# Designing a minibinder against a Nocardiopsis Rv3235 family protein

The target is an Rv3235 family protein from Nocardiopsis.

Target sequence: MPRPHPPRRPSAIRHHRIQGAWSPRQVARLAQLTAEVLAGERTPVQVEPLLEPRPYSMLCRRAGAFRERTRPRVLRTWVHPQGPSVAEVAALIGCGRRRRVLAFRLARKDGMWVCTDLETDVGKS

Starting binder: MARRLRRGGRVVLTREEREAIRRNPEAAPEALDGLPGPFPSREEFEAFKASPKRELALEYLKVQAREDMDDPEEARRYFRFLRRLERVLFGR

Modelled complex:
Amino acid sequence: MPRPHPPRRPSAIRHHRIQGAWSPRQVARLAQLTAEVLAGERTPVQVEPLLEPRPYSMLCRRAGAFRERTRPRVLRTWVHPQGPSVAEVAALIGCGRRRRVLAFRLARKDGMWVCTDLETDVGKS
Amino acid sequence: MARRLRRGGRVVLTREEREAIRRNPEAAPEALDGLPGPFPSREEFEAFKASPKRELALEYLKVQAREDMDDPEEARRYFRFLRRLERVLFGR
Repeated sequence: MPRPHPPRRPSAIRHHRIQGAWSPRQVARLAQLTAEVLAGERTPVQVEPLLEPRPYSMLCRRAGAFRERTRPRVLRTWVHPQGPSVAEVAALIGCGRRRRVLAFRLARKDGMWVCTDLETDVGKS
Repeated sequence: MARRLRRGGRVVLTREEREAIRRNPEAAPEALDGLPGPFPSREEFEAFKASPKRELALEYLKVQAREDMDDPEEARRYFRFLRRLERVLFGR
């Protein structure tokens, strides 16, 4: 879980950008958006800017794979930092009476976090 | 006594444990408590089990219990998924 950071020496008043490494809100948003695609509630192209080509292609192939008619909800996320520019993430998704798990890798590129790998517990239809 | 082997930080369930969890997901907490885990000490293991990661570890065991896949393509995807979860859980 994210923790407040002590103040840093940087000179900028925007130094309080507490999400320097990442933001819990951004992580939860990515998990929610990708869960919506997997549930068939969101068109994959709407999340394309957040993913590199390989995970995006995987998401496109799995659109609707949850096969539930209930809108998904991110119940919880776990973030494991792998240094200052990479994080491993898991998200627990509620979808109807079923629980699903997403796992993805985030990397900071050009000042932005992007998903570089995405896996899910959904089997084939 | 069941012997548990660490394989690159992977927690390996016995066939009996997998079946028990498949029949009743409530068996997952008991299976977790019996695992040696990838932790160097009991104190670290107990701290892990009391941490926010406990819930993810239980989901991981439920996923591992379904490891019996007939389709090679599904098996490869399944193992990539397990590996990703292990990175989150154990920092591998």

All structures and changes in binding described here are computed, not measured.

## Round 1: E74K, F81Y, R84F

Binder E74 forms a salt bridge with target R62, F81 rests against target V101, A103 and E119 to D121, and R84 pairs with target E88 and D117. Should we expect these swaps to improve the binder?

No, expect a steep decline, with no reliable binding position. Lost salt bridges or a crowding tyrosine hydroxyl could be responsible, but the effects cannot be separated.

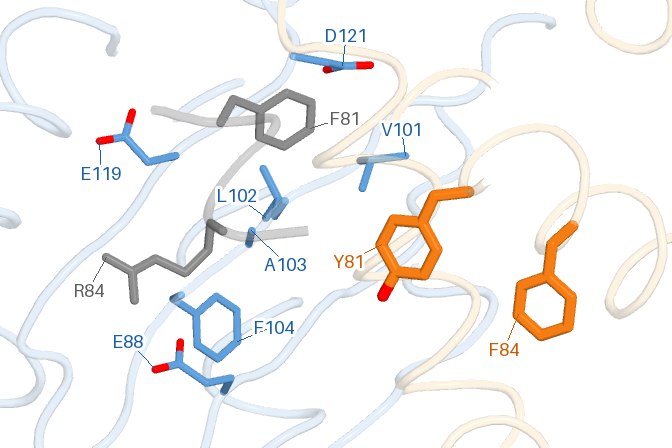
R84F and F81Y near target E88, V101, A103 and E119, with old side chains gray, new ones orange and target residues blue. In every panel, a dashed line is a polar contact in that particular model; the text counts only contacts that most of the models share.

## Round 2: P29D, M69I

Neither binder P29, in helix 2, nor M69, in a loop, keeps contact with the target. Do these swaps cost any predicted binding?

No, predicted binding improves, and this becomes the current lead. Both new residues stay off the interface, while binder E55 shifts its packing from target W78 to L92. The contacts offer no clear explanation.

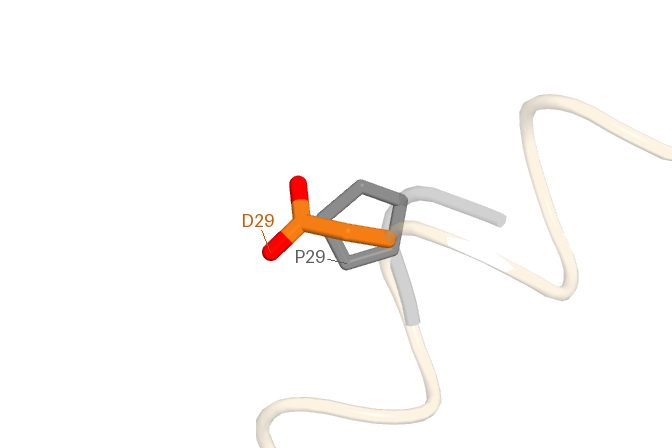
P29D, with no target residue close enough to draw.

## Round 3: P72E

Binder P72, in helix 5, has no lasting target contact. Does glutamate here loosen the modelled hold?

No, the modelled hold is essentially unaffected, and the swap is dropped. E72 also stays clear of the target, though binder E55 regains contact with target W78.

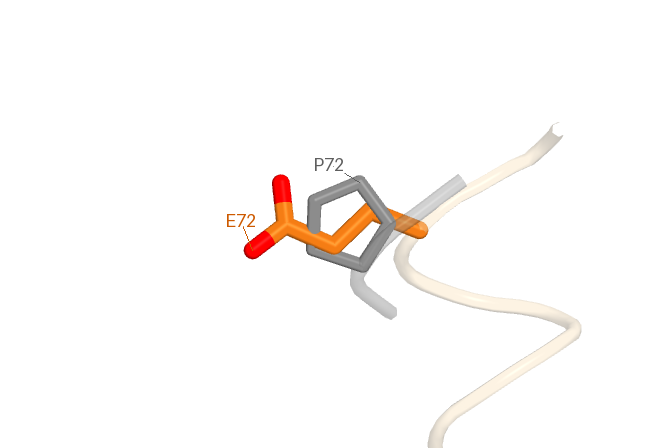
P72E, with no target residue nearby.

## Round 4: R23E, P36A, K53L

Binder R23 and P36 lie off the interface, and K53, in helix 4, grazes target W78 and H80. Should we expect an improvement?

Yes, a gain is expected, and all three swaps join the current lead. Only L53 meets the target, settling against W78. Leucine plausibly suits that aromatic ring better than charged lysine, although the other swaps may contribute.

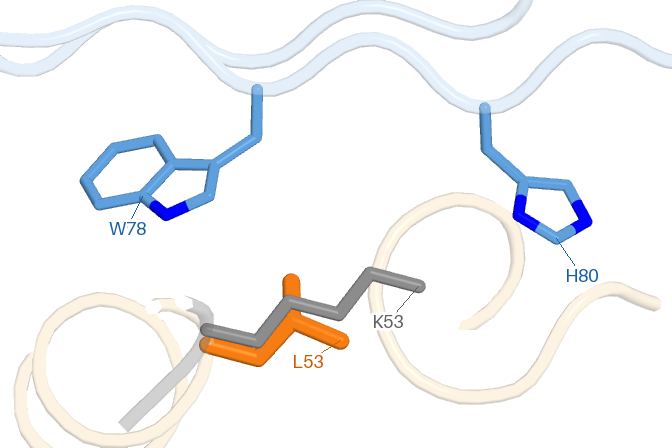
K53L beside target W78 and H80.

## Round 5: V63N

Binder V63, in helix 4, only brushes target D121. Does asparagine cost any predicted binding?

Yes, a great deal, and the model cannot place the binder with confidence. So light a contact hardly explains this. Valine may instead support the binder's own packing, which a polar amide could upset.

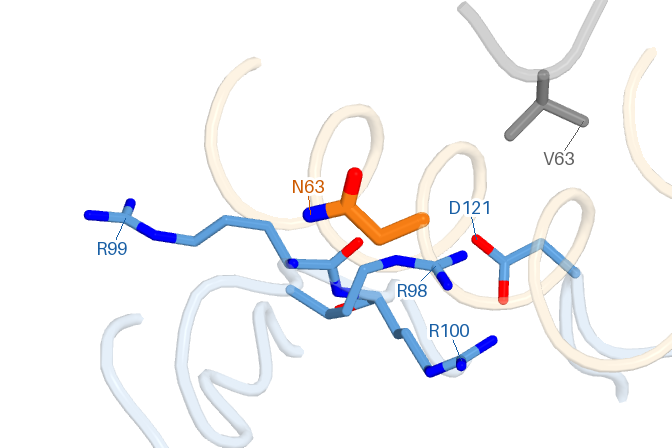
V63N near target R98, R99, R100 and D121.

## Round 6: A50E, R87Q

Binder A50 is off the interface, while R87 leans on target E88. Do these swaps weaken the predicted grip?

No, the predicted grip is about the same, and neither is kept. Q87 still leans on target E88, and binder E74 pairs with target R62 again. A positive charge at binder position 87 seems optional.

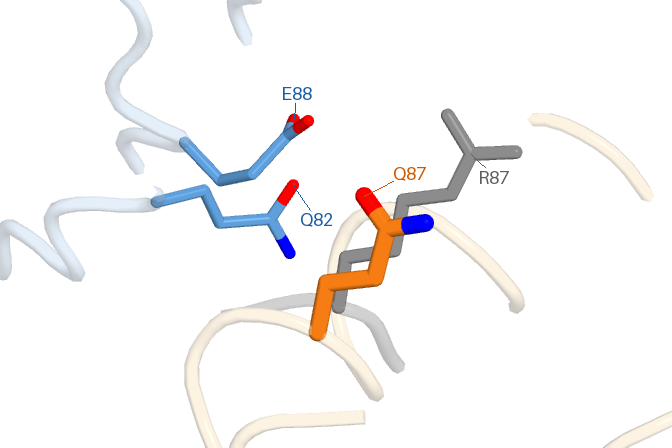
R87Q near target Q82 and E88.

## Round 7: L56R

Binder L56, in helix 4, nestles against target W78 and A90. Should we expect arginine to do better?

No, expect a sharp decline, with no dependable docking arrangement. Arginine probably forces a long, charged side chain onto a hydrophobic patch that leucine fits well.

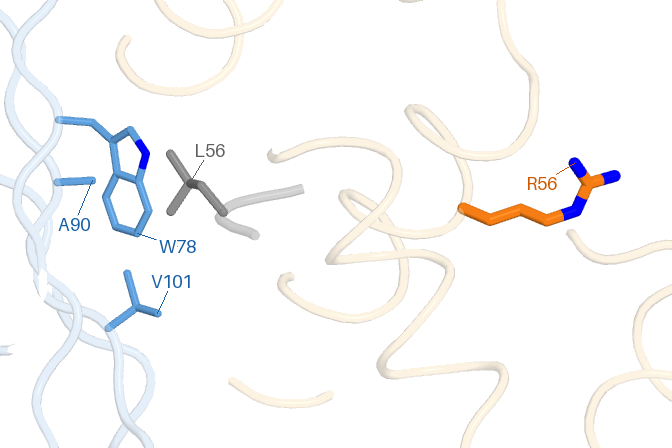
L56R against target W78, A90 and V101.

## Round 8: V63N, L82F

Binder V63 lightly touches target D121, and L82, in helix 5, makes no regular target contact. Is there a predicted cost to this pair?

Yes, a large predicted loss, and the binder's placement becomes uncertain. V63N does this alone, so we learn only that L82F does not rescue it.

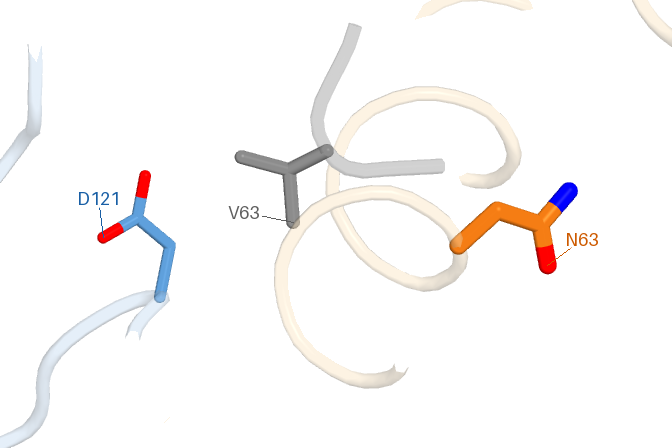
V63N beside target D121.

## Round 9: E74M, L85G, G91R

In the current lead, binder E74 skims target G123 and K124. Binder L85 brushes target A90, V101 and A103, and G91 brushes target H80 and Q82. Do these swaps reduce the modelled hold?

Yes, the modelled hold drops sharply, and no trustworthy complex emerges. L85G is a reasonable suspect, since glycine removes hydrophobic bulk and destabilizes helices, but it is not tested alone.

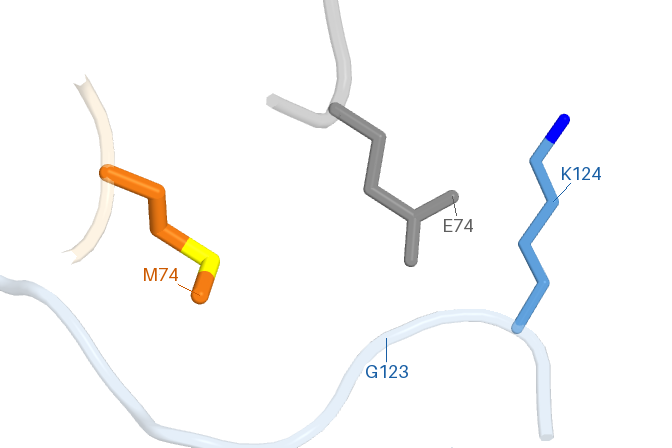
E74M near target G123 and K124.

## Round 10: L58V

Binder L58 sits in helix 4 without consistently touching the target. Should we expect valine to help?

No, expect no meaningful change, so leucine stays. V58 likewise misses the target, and the position appears to tolerate a smaller hydrophobic residue.

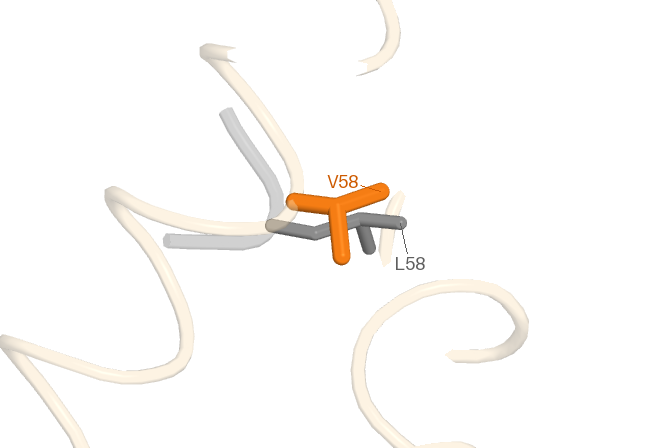
L58V, with no target residue within drawing range.

## Round 11: N24D, V63N

Binder N24 lies in a loop off the interface, and V63 grazes target D121. Does this combination cost predicted binding?

Yes, predicted binding falls heavily, with no convincing placement. V63N is again enough to account for it, leaving the effect of N24D unknown.

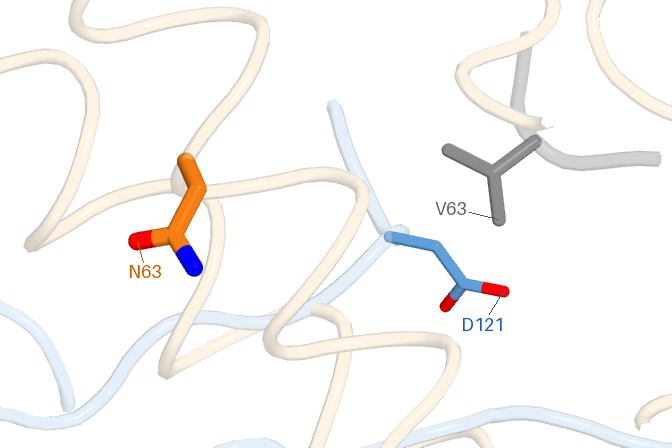
V63N next to target D121.

## Round 12: E74N

Binder E74, in helix 5, only skims target G123 and K124. Does asparagine loosen the predicted hold?

No, the predicted hold becomes firmer, and E74N enters the current lead. N74 keeps no target contact itself. However, binder R66 now presses on target D121, and binder R77 hydrogen-bonds to the D121 backbone and rests on target V122. Binder R84 loses contact with target R105.

The shorter, neutral side chain may let the arginines settle against this target loop. Removing the negative charge is no guarantee, since the lysine and methionine variants fare poorly, albeit alongside other swaps.

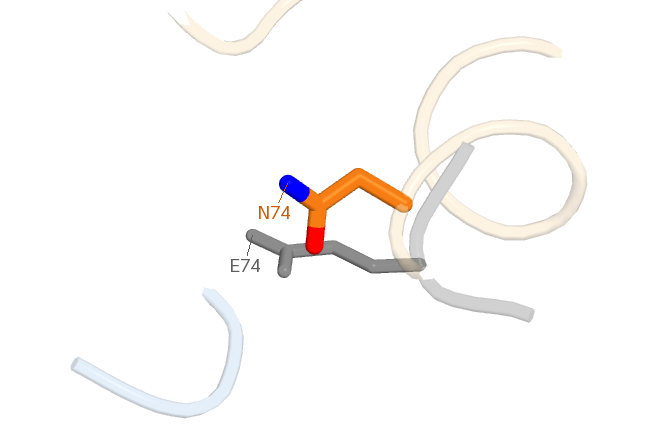
E74N, with no target residue close enough to show.

## Round 13: E17D, Q64L

Binder E17, in helix 1, and Q64, in helix 4, both lack stable target contacts. Should we expect a better binder from these swaps?

No, expect much the same, and neither is carried forward. Both new residues remain off the interface, and binder R84 touches target R105 again without evident benefit.

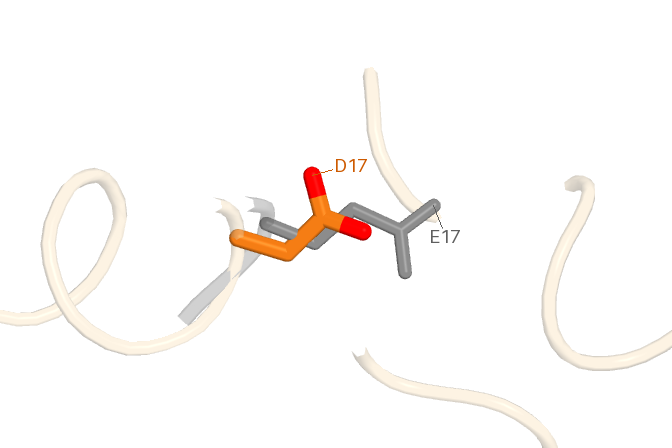
E17D, with no target residue nearby.

## Round 14: V63T, R77T

Binder V63 brushes target D121. Binder R77 lies against target R62, V122 and G123 and hydrogen-bonds to the D121 backbone. Do two threonines cost predicted binding?

Yes, the predicted loss is large. T63 has no lasting target contact, T77 merely grazes target K124, and binder R66 loses its hold on target D121. Threonine probably lacks arginine's reach, but V63T, another polar replacement for that valine, may share the blame.

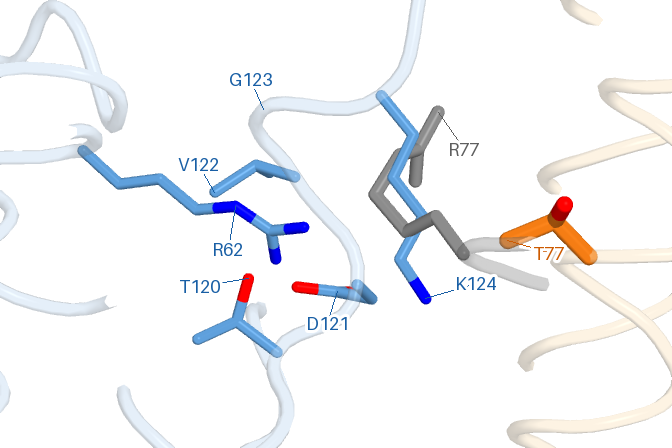
R77T near target R62 and the stretch from T120 to K124.

## Round 15: E43A

Binder E43, in helix 3, is away from the interface. Does alanine weaken the modelled grip?

No, the modelled grip hardly changes, and the current lead stands. A43 makes no target contact either. Binder R77 moves away from the like-charged target R62, to no clear advantage.

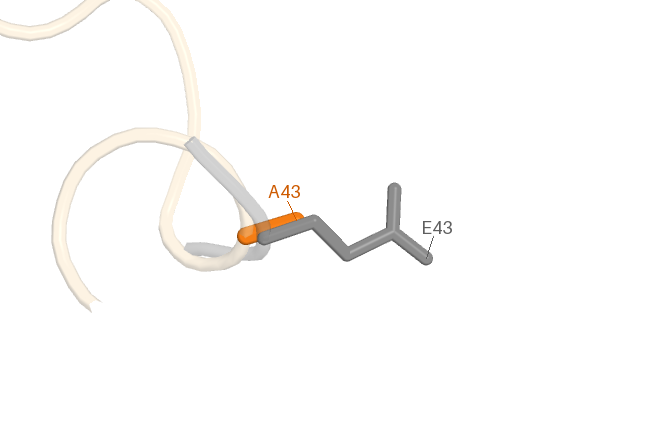
E43A, with no target residue in range.

## Round 16: V12Y

Binder V12 occupies a loop with no regular target contact. Should we expect tyrosine to bring an improvement?

No, expect no real change, so valine remains. The larger ring finds no steady partner on the target either.

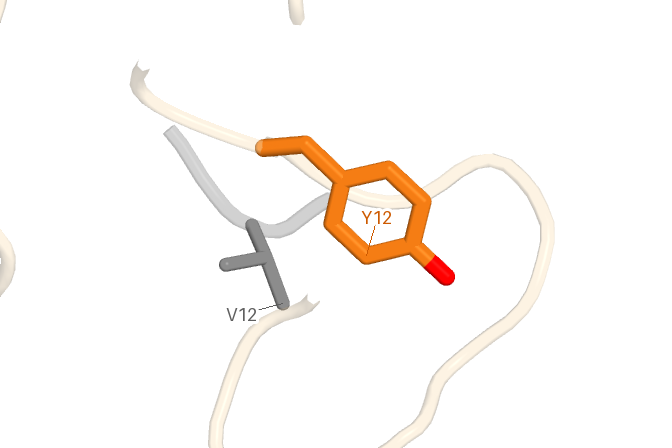
V12Y, with no target residue near enough to draw.

## Round 17: T14S, A50D, R66E

Binder T14 and A50 are off the interface. Binder R66, in a loop, engages target D121 through a salt bridge, packing and a backbone hydrogen bond. Do these swaps carry a predicted cost?

Yes, a severe predicted loss, with no reliable docked position. R66E likely turns attraction to target D121 into repulsion, though the accompanying swaps cannot be ruled out.

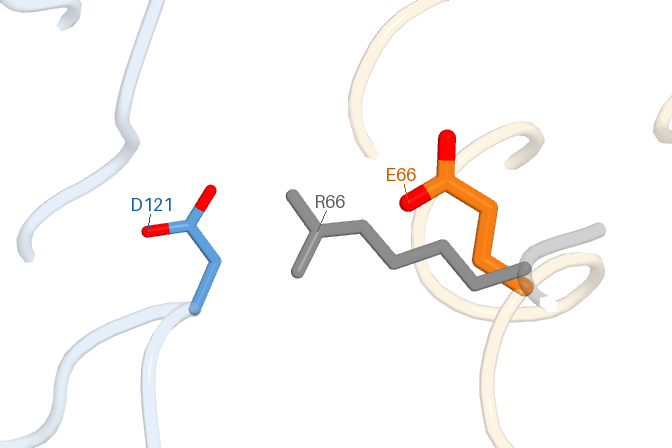
R66E beside target D121.

## Round 18: F81H

Binder F81, in helix 5, lies against target V101, A103, E119, T120 and D121. Does histidine reduce the predicted hold?

Yes, the predicted hold is greatly reduced. H81 hydrogen-bonds to the backbone of target V101 and touches target L102 and E119 to D121, but no longer packs against V101 or A103. Binder R66 also loses its hydrogen bond to target D121. The site seems to prefer a wholly nonpolar ring, consistent with the poor result for the combination containing F81Y.

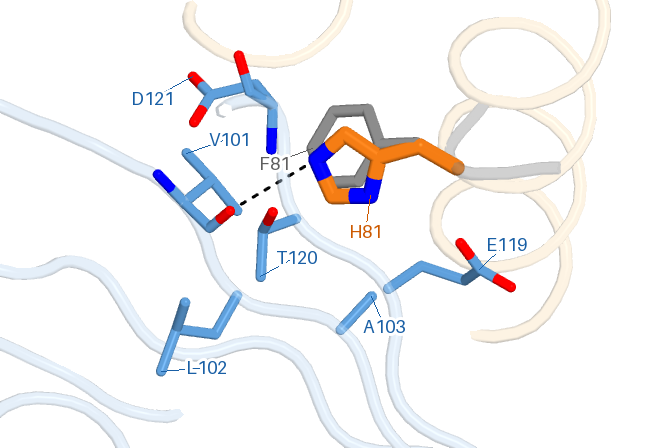
F81H among target V101, L102, A103 and E119 to D121.

## What this target wants from a binder

The best design comes from round 12 and carries R23E, P29D, P36A, K53L, M69I and E74N. Its predicted binding is far better than the starting binder's, and its interface is modelled with confidence.

Final binder: MARRLRRGGRVVLTREEREAIRENPEAADEALDGLAGPFPSREEFEAFKASPLRELALEYLKVQAREDIDDPENARRYFRFLRRLERVLFGR

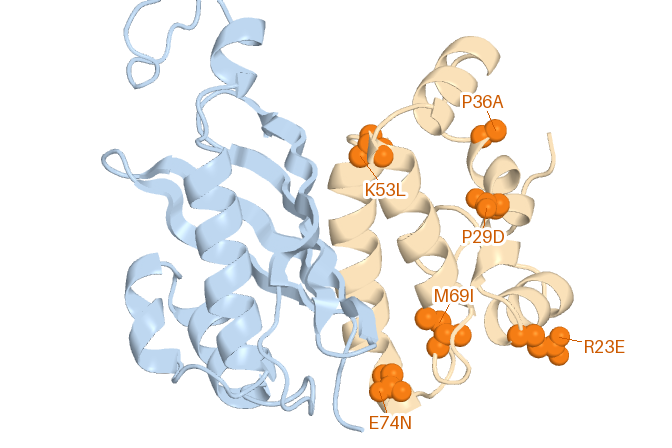
The final complex, with the target pale blue, the binder pale orange and side chains that differ from the start as orange spheres.

The predictions favor nonpolar side chains on binder helices 4 and 5 covering the target's strands. Binder L53, L56 and V88 gather around target W78 and A90, while F81 and L85 cover target V101. Single swaps give the firmest support for L56 and F81, and also for V63 despite its slight contact.

Around this core, the models favor complementary charges. Binder E55 pairs with target R76 and R99, binder R80 with target E119, and binder R84 with target E88 and D117, although none is tested alone. The target's D121 loop appears to want long arginines at binder positions 66 and 77, helped by neutral asparagine at 74.

The predictions argue against charge at binder position 56, histidine at 81 and asparagine at 63. Less certainly, they discourage reversing the charge of binder R66, shortening R77 or putting glycine at 85.